# Binder variants against a DUF317 domain-containing protein

The target was a DUF317 domain-containing protein from Streptomycetaceae.

Target sequence: MTWASWTTRGVYSGHGGVLTEEVGPLSGDLTVHTTWADDTAQITVQYTDAADWFTMSGSPVPCSSEEESRSLHEAVVNAVRRGSAATVPAACLEPDRPAGESAAE

Starting minibinder sequence: MKKKEITIPFKNKPLRIYYEAEDKSDDDDDYYKFKVSFESDDSSSDFKEIIELEEKIKKEVKKETGLNSKFYDSIMRHNGNKIEMFIWMKAA

Predicted complex (target, then binder):
Amino acid sequence: MTWASWTTRGVYSGHGGVLTEEVGPLSGDLTVHTTWADDTAQITVQYTDAADWFTMSGSPVPCSSEEESRSLHEAVVNAVRRGSAATVPAACLEPDRPAGESAAE
Amino acid sequence: MKKKEITIPFKNKPLRIYYEAEDKSDDDDDYYKFKVSFESDDSSSDFKEIIELEEKIKKEVKKETGLNSKFYDSIMRHNGNKIEMFIWMKAA
């Protein structure tokens, strides 16, 4: 069995935060965790250093490779920074097409 | 870099892990990077268990190094019975 996980701490959400299944919107200093296993990525968030983790809406998503899950995690982190009740981005399979300055090309 | 062995309590069992500082291979000198490796015959892919294990390892490595840095990123991979973890901490 093979799995991988990605964790990014200290992601400050934009206004409106991120939408979660368990408690609705979360905003502030968030930690993002992505687990890839079994061709699926699960994305969870917490207030940084809190005990509870919440499922980001749009999760789980199909994800066919570890490299795809890395790209998805990066896209999620950027979505959290944008805020506006963010959900898991749908178009994260290619690392070269996000909108915005840092994602050009 | 010299590997260090520590034993941590996890789920009422001792877990032996090895960690070592890694050379920075990019231009970002604001981070400390550590590699953690160990064997586990537990193949669970439950994300809550994975998170619990990650958090325990990160806290123990920070304690052992004495660094007053904040965690930044981590990656954990499970392949067979081997686990490798990479931890980035932002330098103070």

All structures and outcomes described here came from computation, and none was measured in an assay.

## 1. D73F

With D73F, predicted binding was stronger. On the binder's fourth strand, aspartate had hydrogen-bonded to and rested against target T8. Phenylalanine gave up that bond but covered target W6, T7 and T8, while binder H78 gained contact with target M1. This stretch of target strand probably suited a nonpolar side chain better than a charged one. The change was carried forward.

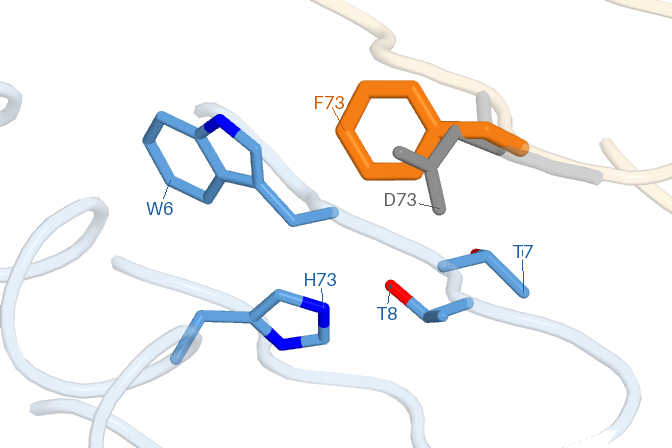
D73F beside target W6, T7, T8 and H73, with the old side chain gray, the new one orange and target residues blue. Only one of the repeated predictions is pictured each time, with dashes for its possible hydrogen bonds; only those that persist from model to model count as bonds in the text.

## 2. I75F

Predicted affinity rose with I75F. Isoleucine, two positions along the same strand, had touched only target W6; phenylalanine kept that contact and reached E66 on a target helix. A flat side chain may have fitted beside the tryptophan better than a branched one. F75 joined F73 in the parent sequence.

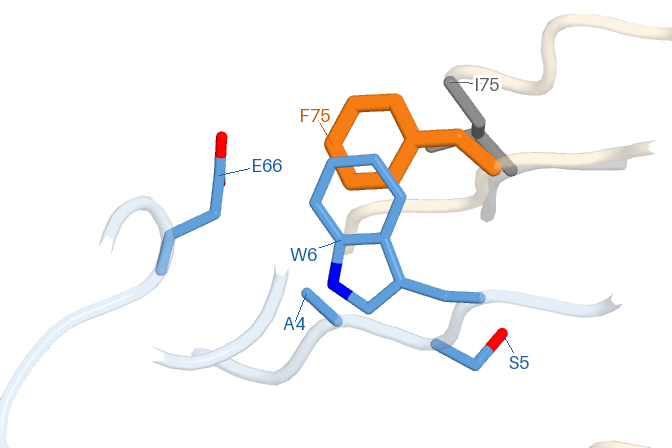
I75F with target A4, S5, W6 and E66.

## 3. Y31K, F73V and K90Q

The variant combining Y31K, F73V and K90Q was expected to be a weaker binder. On the binder's third strand, Y31K removed packing and a hydrogen bond to target A104. Valine at 73 retained target T8 but lost W6 and T7, and neither residue at binder position 90 made a lasting contact. New backbone hydrogen bonds from binder S69 and K70 to target R9 apparently did not compensate. No single change could be blamed, and all were discarded.

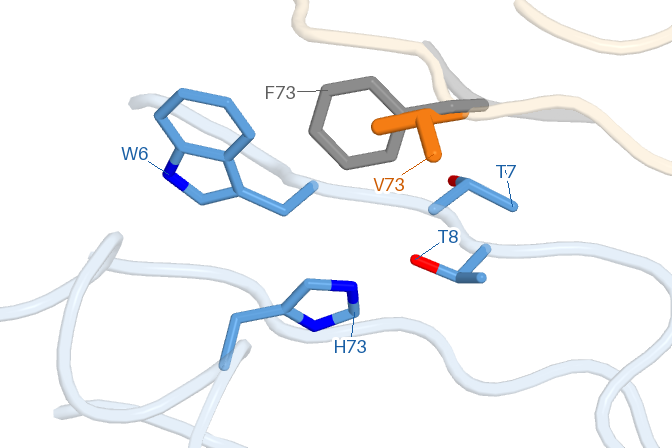
F73V with target W6, T7, T8 and H73.

## 4. K70S, F71V and F75N

Together, K70S, F71V and F75N left computed binding about level. In a binder loop, serine replaced a lysine that had lain close to the like charge of target R9, and it hydrogen-bonded to that arginine. Position 71 only grazed R9 before and after. Asparagine at 75 lost target E66, stayed against W6 and bonded to the backbone of S5. Gains and losses may have cancelled, and the parent sequence was retained.

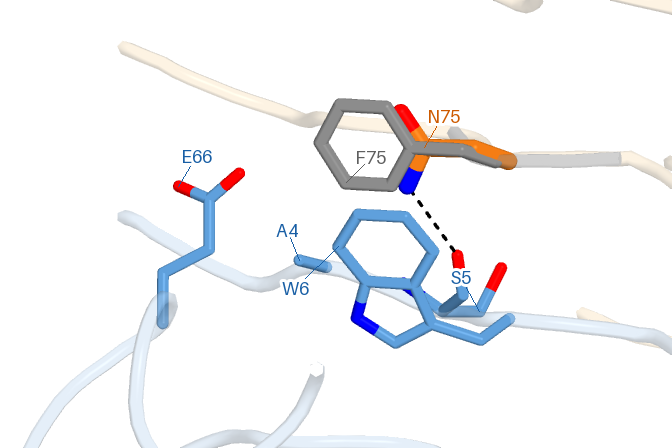
F75N with target A4, S5, W6 and E66.

## 5. G80F

G80F made little difference to predicted affinity. This binder loop position went from brushing target M1 to forming a backbone hydrogen bond with it. Such a bond needs no particular side chain, and the ring found no packing partner on the target. Glycine stayed.

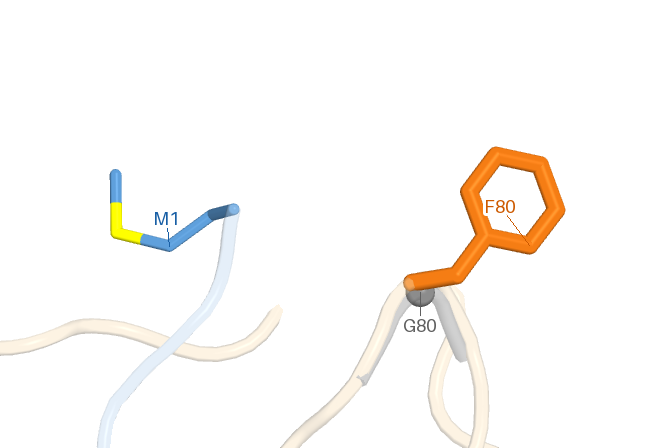
G80F with target M1.

## 6. S40L

The predicted effect of S40L was neutral. Neither serine nor leucine in this binder loop made sustained contact with the target, so the added nonpolar surface presumably had nothing to bind. The change was not adopted.

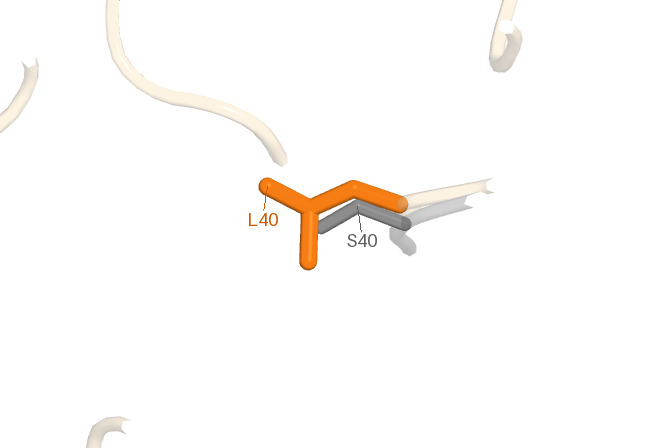
S40L, with no target residue near enough to be drawn.

## 7. R77K

Computed binding held steady with R77K. Arginine on the binder's fourth strand had formed a salt bridge with target E66, whereas lysine lay against target A4 instead. The bridge seemed dispensable, perhaps because ion pairs at a protein surface compete with water. The parent sequence kept arginine.

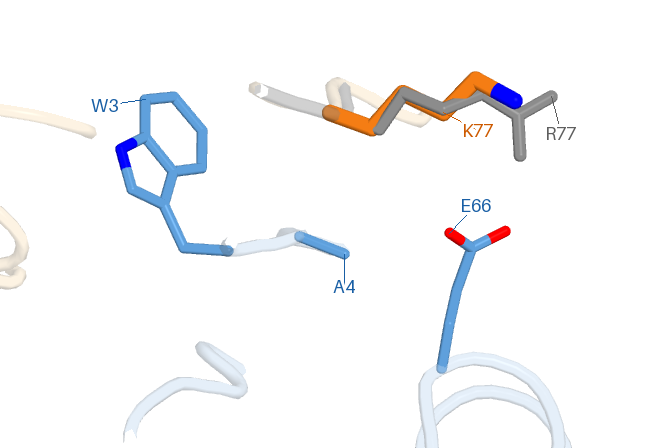
R77K with target W3, A4 and E66.

## 8. F75H

The F75H variant was expected to bind about as well as the parent sequence. Histidine preserved the packing on target W6 and replaced the packing on E66 with a hydrogen bond. Like phenylalanine and asparagine, it offered a planar group, suggesting that shape mattered more here than polarity. F75 remained.

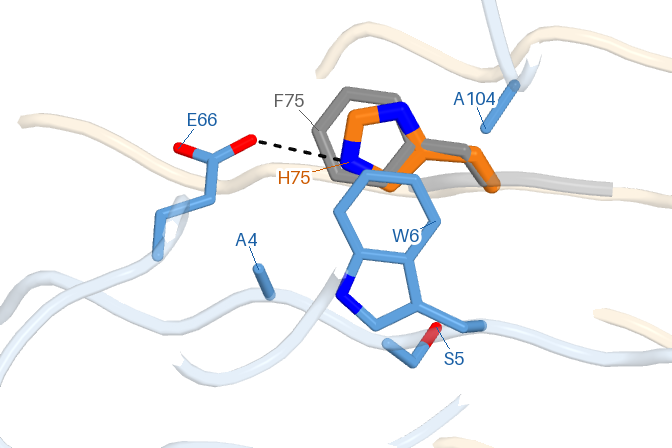
F75H with target A4, S5, W6, E66 and A104.

## 9. F73I

Predicted binding was essentially unchanged by F73I. Isoleucine touched only target T8, giving up W6 and T7, and binder E54 lost its hydrogen bond to target S5. The ring's wider coverage therefore seemed unnecessary, and the earlier gain over aspartate may have come from placing a sizeable nonpolar group on T8. Valine had lost the same packing contacts, so their loss alone was unlikely to explain variant 3. Phenylalanine was retained.

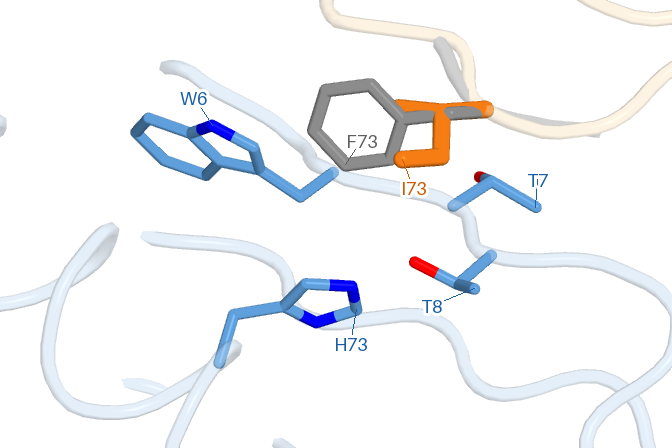
F73I with target W6, T7, T8 and H73.

## 10. I50L

I50L had no clear effect on predicted affinity. Both isomers, on the binder's first helix, rested against target W3, which apparently accepted either aliphatic shape. New contacts of binder R77 with target A4 and binder I83 with target W3 brought no evident benefit. The change was set aside.

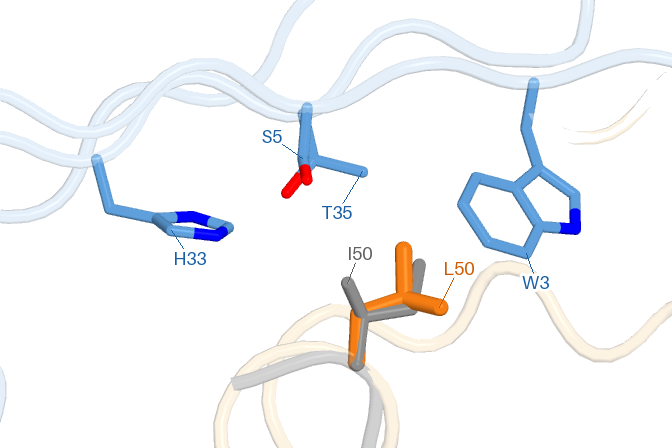
I50L with target W3, S5, H33 and T35.

## 11. R77N

With R77N, computed binding again stayed about the same. Asparagine exchanged the salt bridge to target E66 for a hydrogen bond and also touched target A4. Positive charge thus appeared optional at this strand position. The parent sequence stood.

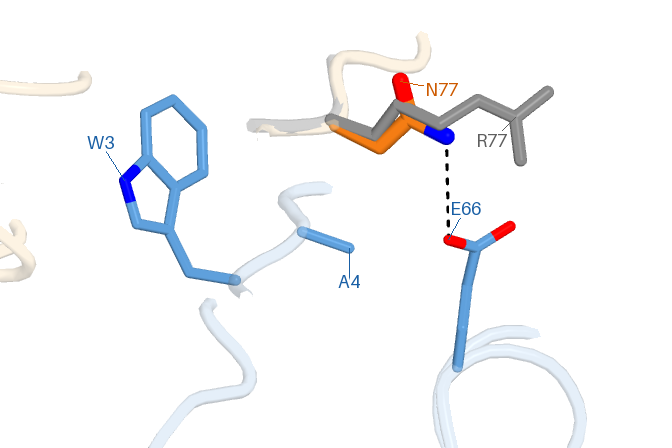
R77N with target W3, A4 and E66.

## 12. Y72F

Y72F was predicted to be a neutral change. Removing the hydroxyl from this fourth-strand residue cost a hydrogen bond to the backbone of target A103, along with packing on A103 and A104. The backbone pairing with target R9 survived, and probably mattered more than contacts with the target's C-terminal end. Tyrosine was kept.

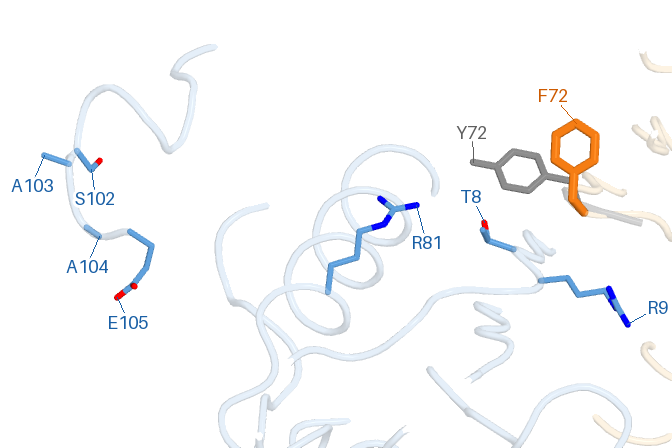
Y72F with target T8, R9, R81 and S102 through E105.

## 13. K58P, R77G and N79L

Combining K58P, R77G and N79L left predicted affinity roughly where it was. Proline in the binder's first helix lost a marginal contact with target T7. On the fourth strand, glycine removed the salt bridge to target E66, and leucine lost a hydrogen bond to target T2, merely grazing M1.

Elsewhere, binder F47 and K48 gained packing on target W53, and binder I50 on target T35, while binder K70 lost contact with target R9 and binder F73 with target W6. These shifts may have offset one another. None of the changes was carried forward.

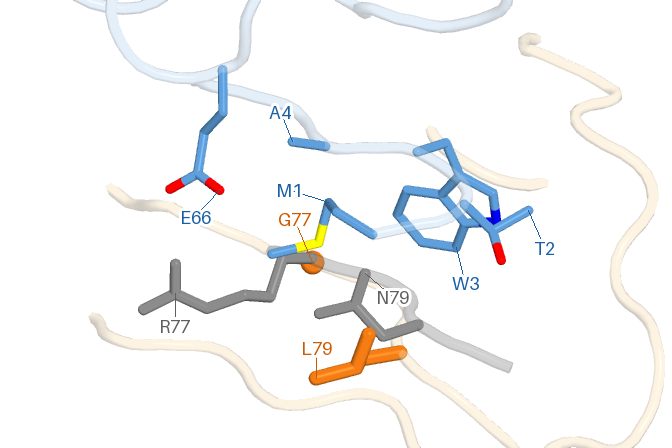
R77G and N79L with target M1, T2, W3, A4 and E66.

## 14. M76F

Computed binding went down sharply with M76F. Like methionine, phenylalanine at this fourth-strand position packed against target W3 and paired with the backbone of S5, so the contacts did not explain the drop. Possibly the rigid ring was too bulky for the space beside W3. Methionine stayed.

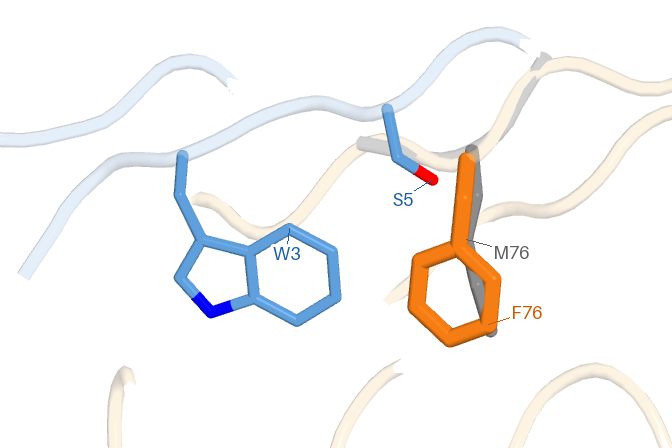
M76F with target W3 and S5.

## 15. M76I

M76I was expected to bind much like the parent sequence. Isoleucine preserved both of methionine's interactions and added packing on target S5, while binder R77 gained contact with target A4. Its tolerance suggested that the site accepted aliphatic side chains of moderate size and had no need for sulfur. The change was not kept.

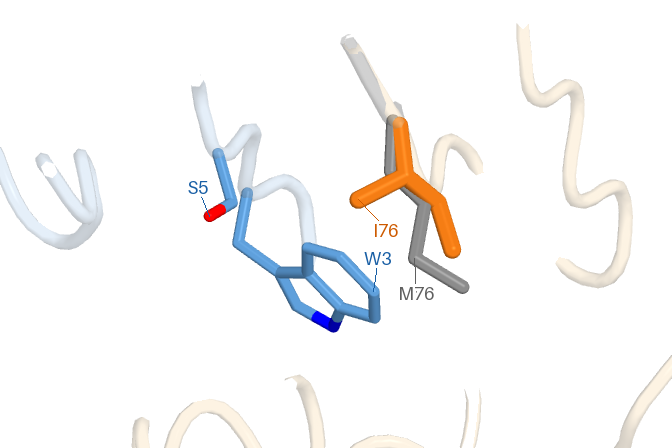
M76I with target W3 and S5.

## 16. F47M, Y72I and H78R

For F47M, Y72I and H78R together, the predicted effect was positive. Methionine on the binder's first helix covered target T35, Q42 and T44, as phenylalanine had. Isoleucine at 72 kept the backbone pairing with target R9 but lost A103 and A104. Arginine at 78 lost histidine's hydrogen bond to target M1, while still packing on M1 and W3 and pairing with the W3 backbone.

Binder G80 gained a backbone bond to target M1, and binder R77 touched target A4. Both contacts had also appeared in neutral variants, so they did not readily explain the gain, and no single change could be credited. All three were kept.

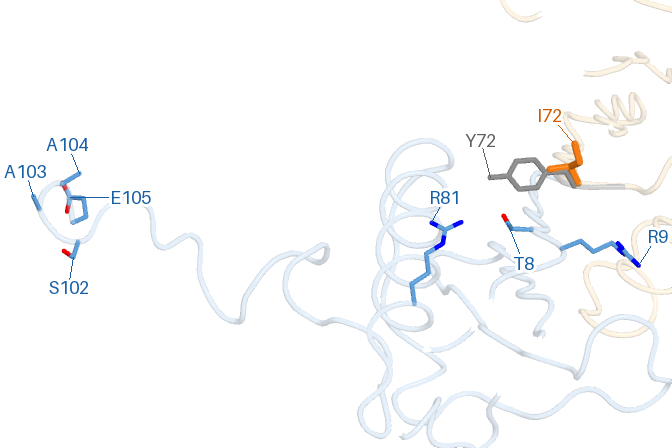
Y72I with target T8, R9, R81 and S102 through E105.

## What the predictions favored

The best design carried F47M, Y72I, D73F, I75F and H78R. It was expected to be a far stronger binder than the starting design, and its interface was modelled with confidence.

Final sequence: MKKKEITIPFKNKPLRIYYEAEDKSDDDDDYYKFKVSFESDDSSSDMKEIIELEEKIKKEVKKETGLNSKFIFSFMRRNGNKIEMFIWMKAA

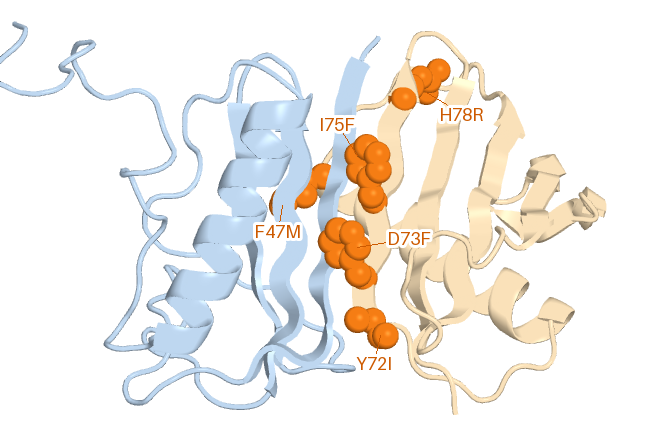
The final complex, with the target pale blue, the binder pale orange and side chains differing from the start as orange spheres.

The predictions favored a binder strand running alongside the target's N-terminal strand, with the backbones of binder positions 72, 74, 76, 78 and 80 bonded to target R9, T7, S5, W3 and M1, respectively. On that framework, they favored phenylalanine or isoleucine over aspartate at 73, against target T8, and a planar side chain such as phenylalanine or histidine at 75, against target W6. Position 76, beside target W3, suited methionine or isoleucine.

The binder's first helix completed the modelled interface. It placed nonpolar residues at 47 against target T35, Q42 and T44, at 50 against W3, and at 51 against H33 and W53, with binder E54 hydrogen-bonding to target S5 and T7. Positions 51 and 54 were never varied, so their preferences remained untested.

The salt bridge from binder position 77 to target E66 appeared optional, and larger nonpolar residues at loop positions 40 and 80 offered no predicted gain. The predictions argued against the combination of Y31K, F73V and K90Q, and most strongly against phenylalanine at binder position 76.